Side-chain changes in a minibinder for an archaeal MORN motif-containing protein

The starting design is a 78-residue minibinder that lays two helices against a MORN motif-containing protein from Archaea, of which the sequence below may be a single domain. All structures and effects on binding described here are computed estimates, and none has been measured.

Target sequence: MAEDTTLARYMGKLQQINMPNGDTYAGEIEYDNFNGQGIYTFASGAKYEGQFRDGMFNGNGVYTCSSGDRYVGQFVNNMFEGVGIYIKVTGEKYEGQFRENMYHGKGTITYPNGEKDEADFKFGKAQGIGYHTFPDGDRVEVEFIDGKFKY

Starting design: DELEEEYLQQVAQLNILKQGALNSAAFEYRTDLKFHSSNEEEREELEEIYQEEVEEIEEEFGEFLKELYEDYLESREQ

Predicted starting complex, target first:
């Protein structure tokens, strides 16, 4: 009974693991750990699908929060890192560079109403000279300070 | 002996999986902090949820380790 919920099931080259806390893993195993392609399903309903290295999300992948937000892009040791896209359930979307789970580097936020912020990002916030596109399509050069600008 | 070696291997594998679950819970917590909290109250709520998840992982894996040990002892008696 407990064996069926927690022990690894070997199905040819792929393995299915049901963990005691309700998490599951389906994918490649090497050195007794998640390595290669796999799907990690959290008991909360969150999910990661992509590359693993030494038991961690590493490489290209897709993470879906239990809230429904999604990240598509690069991961390094269980962090959003490098190029990616973060899509909120509200429809707000960031495309660009990430560092330590934060918007960092060149990027663009697209808002549900069609507005856009194009800028360098630091610690999750637009900073410095960039562009804002208004709902009517007008694109203007602006200076961002902590994600905000004056026109 | 084969029974003991098989048991020790299962224990080792289960501990690796436990660490994986702990790492994954920490990732979910860090992600929620960055994208789903905007004030100290929300951050405190997320930390409480995370600590409860960690406690659940420790409890569920601990119970399974206990069952694994009991099954091993039962097998040796036969």
């Amino acid at each position: 009974m407990a064996e069926d919920t927690t022990l690894a099931r070997y199905m040819g080259k792929l393995q299915q693991i049901n963990m005691p806390n309700g998490d599951t893993y389906a994918g490649e195993i090497e050195y007794d750990n998640f390595n290669g392609q796999g799907i990690y399903t959290f008991a909360s309903g969150a999910k990661y699908e992509g590359q693993f290295r030494d038991g961690m999300f590493n490489g290209n992948g897709v993470y879906t929060c239990s809230s429904g937000d999604r990240y598509v892009g690069q991961f390094v040791n269980n962090m959003f890192e490098g190029v990616g896209i973060y899509i909120k359930v509200t429809g707000e979307k960031y495309e660009g560079q990430f560092r330590e789970n934060m918007y960092h580097g060149k990027g663009t936020i697209t808002y549900p109403n069609g507005e856009k912020d194009e800028a360098d990002f630091k610690f999750g916030k637009a900073q410095g000279i960039g562009y804002h596109t208004f709902p009517d399509g007008d694109r203007v050069e602006v200076e961002f300070i902590d994600g905000k600008f004056k026109y | 002996d084969e029974l003991e070696e098989e048991y020790l291997q299962q224990v080792a594998q289960l501990n690796i999986l436990k660490q994986g679950a702990l790492n994954s819970a920490a990732f979910e917590y860090r992600t929620d902090l960055k994208f789903h909290s905007s004030n100290e109250e929300e951050r405190e709520e997320l930390e409480e949820i995370y600590q409860e998840e960690v406690e659940e992982i420790e409890e569920e894996f601990g119970e399974f380790l206990k069952e694994l040990y009991e099954d091993y002892l039962e097998s040796r008696e036969q």

The binder's first helix runs across the target's strands and loops, from D32 and N33, over a largely aromatic surface that includes Y40, F42, F57, Y63 and F80, to Y86 and Y103. The loop after this helix reaches the target's D69, and the second helix rests on the target's M19, P20 and N21. Each step alters the working design, the best one so far, and is compared with it.

The first step, E56->Q in the second helix, is predicted to be helpful. Both the glutamate and the glutamine only graze the target's N21, so the contacts do not explain the gain. Removing a negative charge from a very acidic binder may contribute. Q56 enters the working design.

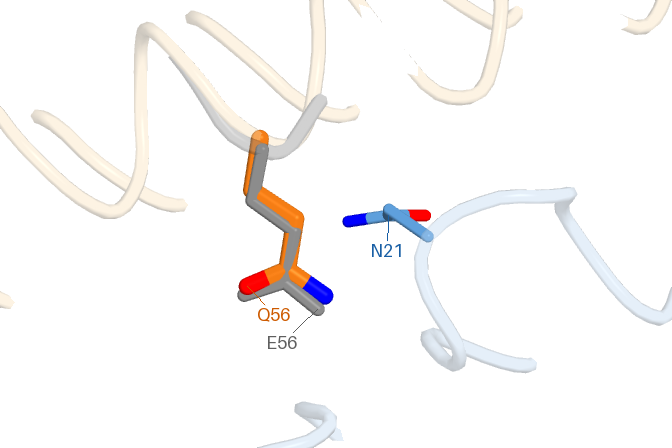
E56->Q beside the target's N21, with the old side chain in gray, the new one in orange and target residues in blue. Dashes in these pictures mark polar contacts in a single prediction; only those that persist from model to model count as bonds in the text.

With H36->K, in the binder's loop, predicted affinity falls sharply. The histidine hydrogen-bonds to the target's S67 and D69 and packs against D69, whereas the lysine merely rests on S67. A positive charge might seem a natural partner for aspartate, but this site appears to need the compact ring and its placement of hydrogen-bonding atoms. H36 stays.

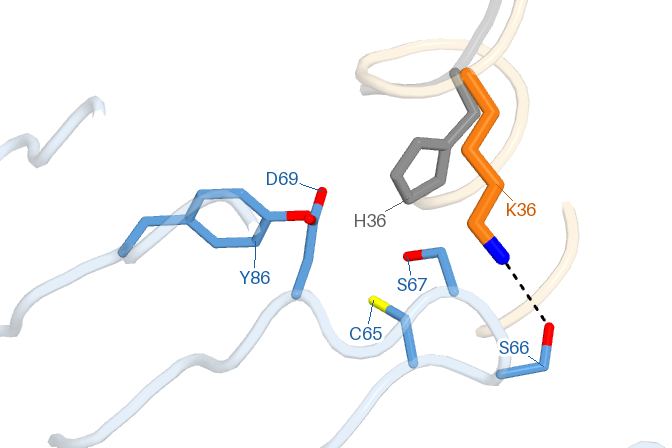
H36->K with the target's S67, D69 and neighboring residues.

Shortening a side chain in the first helix, I16->V, is predicted to be harmless. Isoleucine touches the target's D32 and N33, and valine keeps only N33. The hydrocarbon contact with the charged D32 seems to be worth little. With nothing gained, the working design keeps I16.

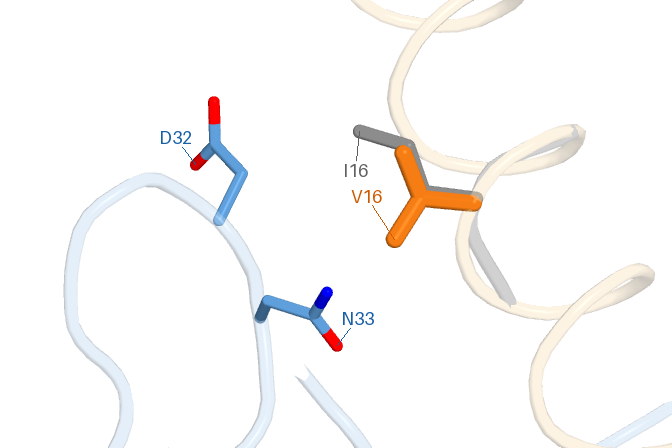
I16->V next to the target's D32 and N33.

The change A21->P is strongly disfavored by the calculation. The binder's alanine lies in light contact with the target's M19, N21, D23 and Y40, and the proline variant cannot be placed reliably on the target. Proline lacks the backbone NH that a helix needs, so it probably distorts the first helix in the middle of its binding face. It is not retained.

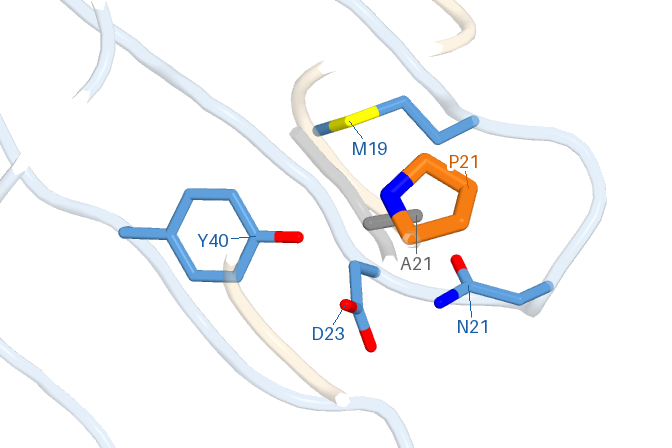
A21->P near the target's M19, N21, D23 and Y40.

The next step combines F35->L, I57->E, E60->K and F61->W, and the result is expected to be a much weaker binder. At the end of the first helix, leucine keeps the target's F80 and Y86 but loses N101 and Y103. None of the new residues in the second helix holds a steady contact, where their predecessors together covered the target's M19, P20 and N21. The binder also shifts, and its L17 leaves the target's I17 and F34 as its I16 moves onto them. The loss cannot be assigned to any one change from this step, and all four are dropped.

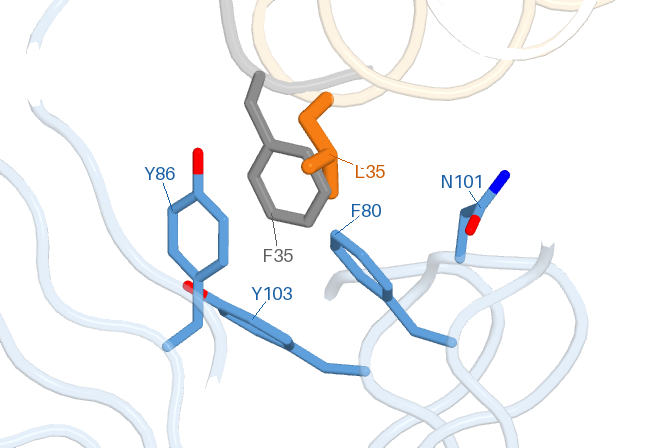
F35->L, one of the four changes, with the target's F80, Y86, N101 and Y103.

Made alone, F35->L is predicted to destabilize the complex severely. Leucine again reaches the target's F80 and Y86 while missing N101 and Y103, and the binder's neighboring H36 trades its hydrogen bond to S67 for one to Y86. A broad, flat ring seems necessary to span this aromatic patch. This change is enough to cause a large loss, although that does not clear the other three in the previous step. F35 remains.

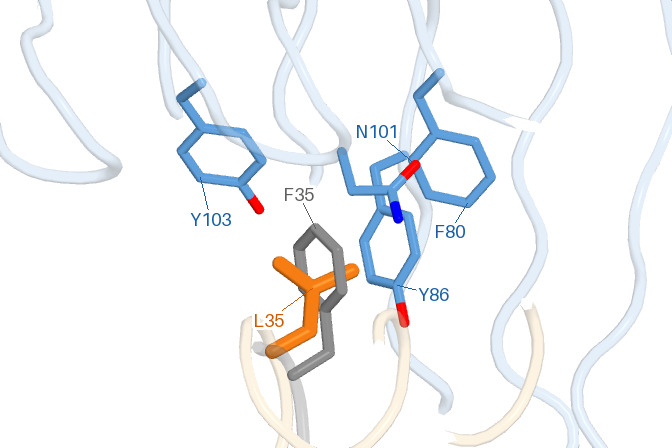
F35->L as a single change, among the target's F80, Y86, N101 and Y103.

The same exchange in the second helix, F64->L, leaves predicted affinity about level. Either side chain packs against the target's P20. Nearby, the binder's E53 gains a hydrogen bond to the target's N21, while its F61 loses touch with that residue. A nonpolar contact with the proline apparently does not require an aromatic ring. The working design is unchanged.

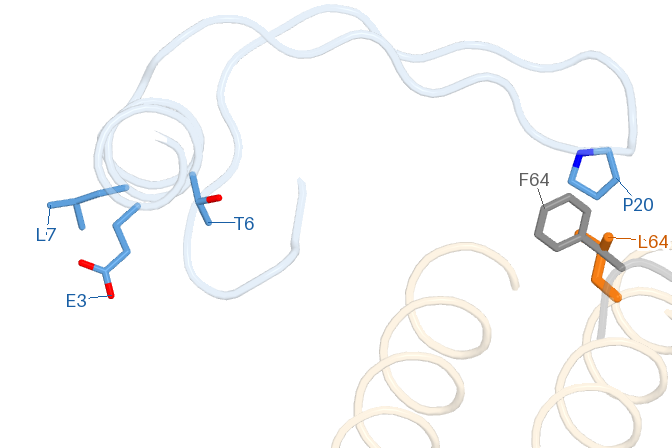
F64->L beside the target's P20 and L7.

Removing that side chain altogether, F64->G, is predicted to be harmful. Glycine has no lasting contact with the target, and new contacts elsewhere, from the binder's L14 to P20 and from its T31 and K34 to N101, do not compensate. Taken with the leucine result, this suggests that the position needs some nonpolar bulk, though glycine may also loosen the helix. F64 is kept.

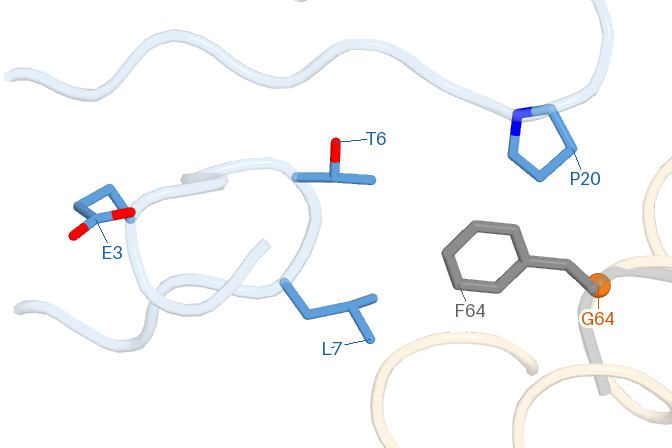
F64->G beside the target's P20 and L7.

In the first helix, L17->V is expected to give a weaker binder. Leucine packs against the target's I17 and F34, while valine touches M19 instead. The shorter side chain probably cannot reach far enough into this hydrophobic patch. The adjustments of the binder's E53 and F61 seen with F64->L recur here, so they are unlikely to account for the loss. Valine is set aside.

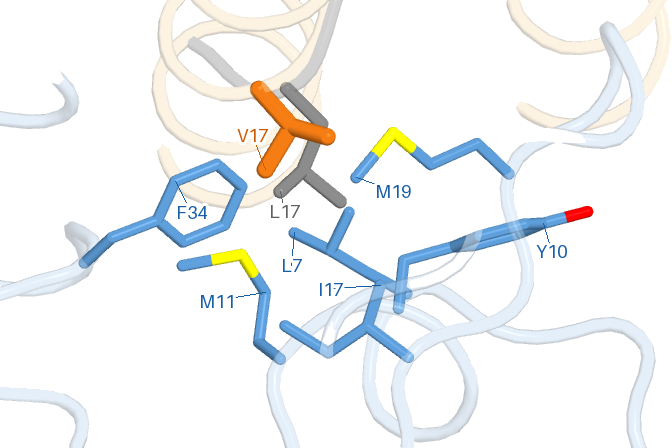
L17->V with the target's I17, M19 and F34.

Adding a hydroxyl group through F61->Y lowers predicted affinity. Tyrosine preserves the contacts with the target's P20 and N21 but gives up M19. The polar ring tip may be a poor match for the methionine, and it gains no hydrogen bond to the target in return. The binder keeps F61.

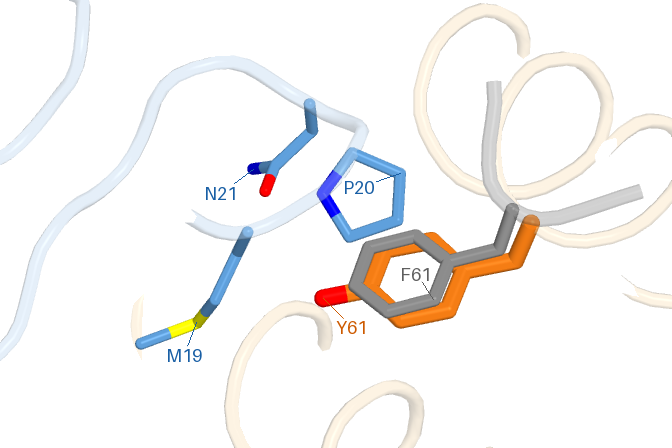
F61->Y against the target's M19, P20 and N21.

The calculation is essentially indifferent to I16->T. Like valine, threonine holds on to the target's N33 and lets go of D32. This position, facing a polar loop, thus accepts a smaller side chain whether it is polar or not. The change is not carried forward.

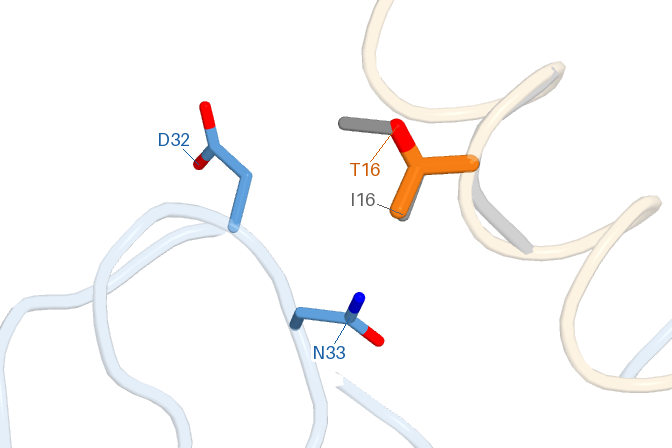
I16->T next to the target's D32 and N33.

In the second helix, E53->Q is predicted to be neutral. The glutamate sits near the target's D23, which is also negative, and the glutamine removes that pairing without forming a stable contact of its own. Any repulsion is presumably mild, and removing an acid evidently does not help everywhere. E53 stays.

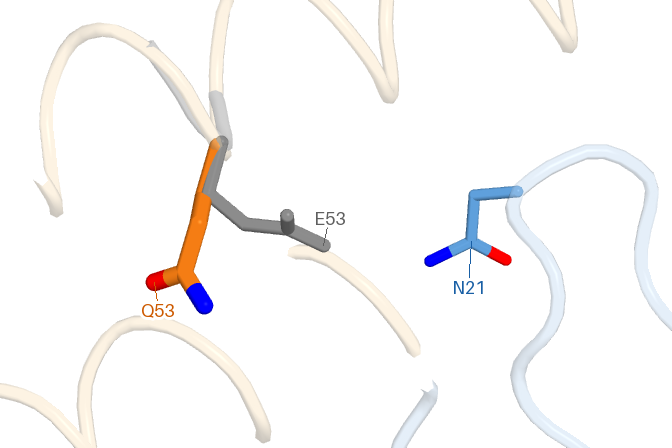
E53->Q near the target's N21.

After L17->F, the design is expected to bind about as well as before. Phenylalanine keeps the target's I17 and F34 and adds M19, and the binder's Q13 gains a hydrogen bond to the backbone of the target's D32. Together with the valine result, this suggests that reaching I17 and F34 is what matters, and that further bulk adds little. L17 is retained.

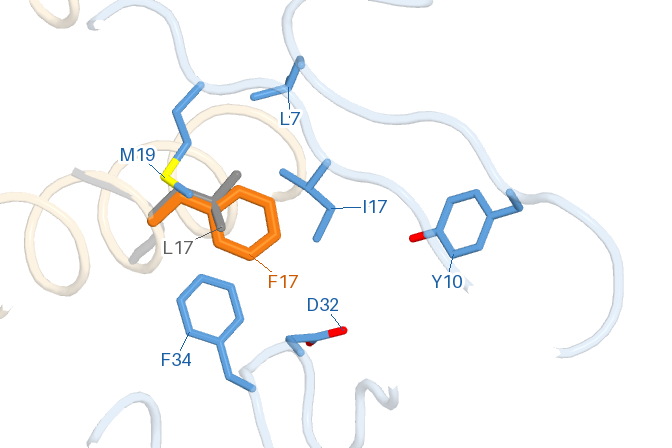
L17->F with the target's I17, M19 and F34.

The change F35->V is predicted to be very harmful. The phenylalanine spans the target's F80, Y86, N101 and Y103, and with valine no dependable binding position emerges. Valine is smaller still than leucine, which supports the inference that this site needs a large ring. The working design keeps F35.

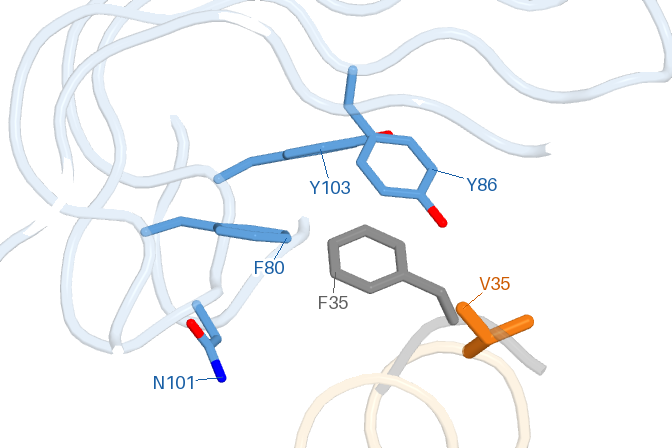
F35->V, laid onto the earlier design's pose, with the target's F80, Y86, N101 and Y103.

One helical turn earlier, T31->S is heavily disfavored by the calculation. Threonine packs against the target's F80, whereas the serine variant has no well-defined placement. Serine keeps the hydroxyl and lacks only a methyl group, so nonpolar contact with F80 is the likely missing element, though that one contact hardly explains so large an effect. Serine is not adopted.

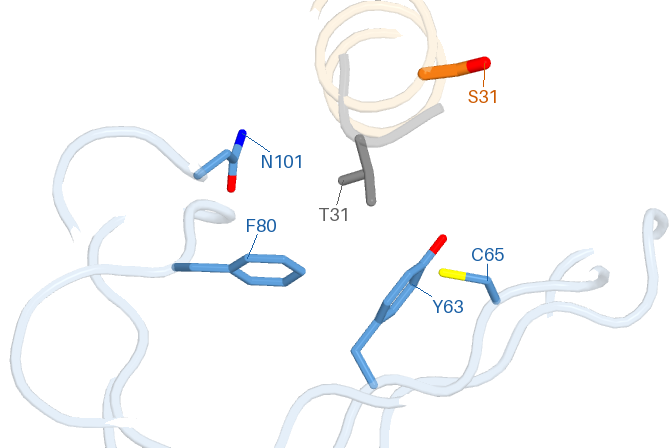
T31->S among the target's Y63, C65, F80 and N101.

With F27->K, the variant is expected to be a far weaker binder. The phenylalanine sits in the middle of the interface against the target's F57, Y63, F75, N78 and F80, and with lysine the model finds no convincing arrangement of the complex. Replacing the ring probably both removes this packing and pushes a charge into a mostly aromatic site. F27 stays.

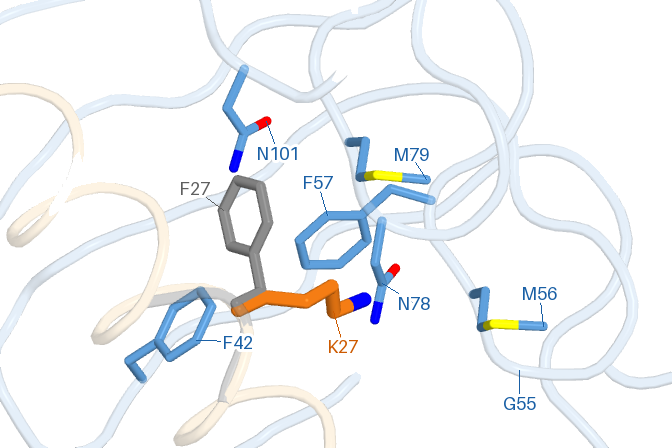
F27->K, laid onto the earlier design's pose, with the target's F42, F57 and N78.

The change G20->N in the first helix is predicted to stabilize the complex. The glycine only brushes the target's Y40, while asparagine hydrogen-bonds to the target's N33 and packs against F34 and G55. It appears to fill unused space and give a polar loop residue a partner, and replacing glycine may also steady the helix. N20 joins Q56 in the working design.

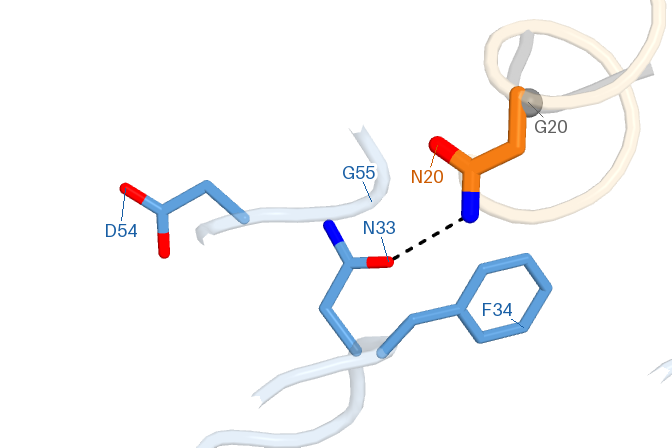
G20->N with the target's N33, F34, D54 and G55.

When Q9->H, S24->L, T31->I and E60->G are made together, predicted affinity rises. The binder's H9 forms a hydrogen bond to the target's D32, where glutamine had no regular partner. L24 keeps the serine's contacts with the target's Y40 and F42 and adds F57, and I31 extends from F80 to Y63 and N101. G60 gives up the glutamate's packing on the target's P20 and N21, and only skims P20. Elsewhere, the binder's H36 gains packing on S67, while its F27 loses F75, its F61 loses N21, and its N23 loses a backbone hydrogen bond to N78. Fuller nonpolar coverage of the aromatic surface is a plausible reason for the gain, and would agree with the T31->S result, but no change is tested alone. All four are carried forward.

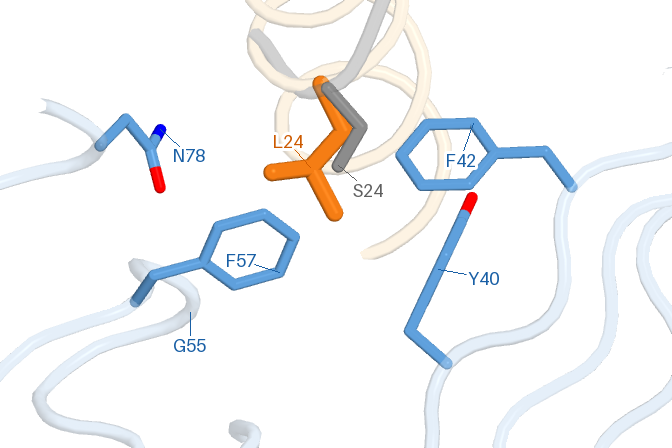
S24->L, one of the four changes, with the target's Y40, F42 and F57.

The best design overall therefore carries Q9->H, G20->N, S24->L, T31->I, E56->Q and E60->G. It is expected to be a much stronger binder than the starting design, and its interface is modelled with confidence.

Final design: DELEEEYLHQVAQLNILKQNALNLAAFEYRIDLKFHSSNEEEREELEEIYQEEVEQIEEGFGEFLKELYEDYLESREQ

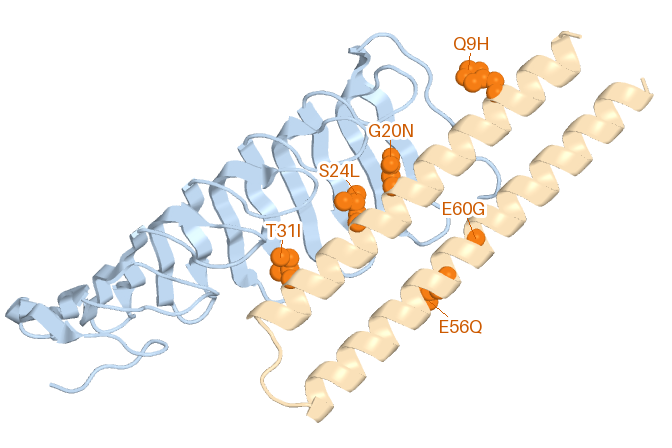
The whole final complex, with the target in pale blue, the binder in pale orange and the side chains that differ from the start as orange spheres.

For this target, the predictions favor a helix that covers the aromatic surface with nonpolar side chains. Phenylalanines at binder positions 27 and 35 carry much of the interface, the former against the target's F57, Y63 and F80, and the latter against F80, Y86 and Y103. Position 31 appears to need nonpolar contact with F80, and isoleucine there and leucine at 24 belong to the best combination. Position 17 needs the reach of leucine or phenylalanine to meet the target's I17 and F34. In the second helix, phenylalanine is preferred at 61, against the target's M19 and P20, and either phenylalanine or leucine serves at 64.

Among polar residues, the predictions favor histidine at binder position 36 for the target's S67 and D69, asparagine at 20 for its N33, and glutamine over glutamate at 56. Positions 16 and 53 tolerate the changes tried. The changes to avoid, by the same calculations, are proline at 21, lysine at 27 or 36, tyrosine at 61, and trimming that costs nonpolar contact: valine at 17, serine at 31, leucine or valine at 35, and glycine at 64.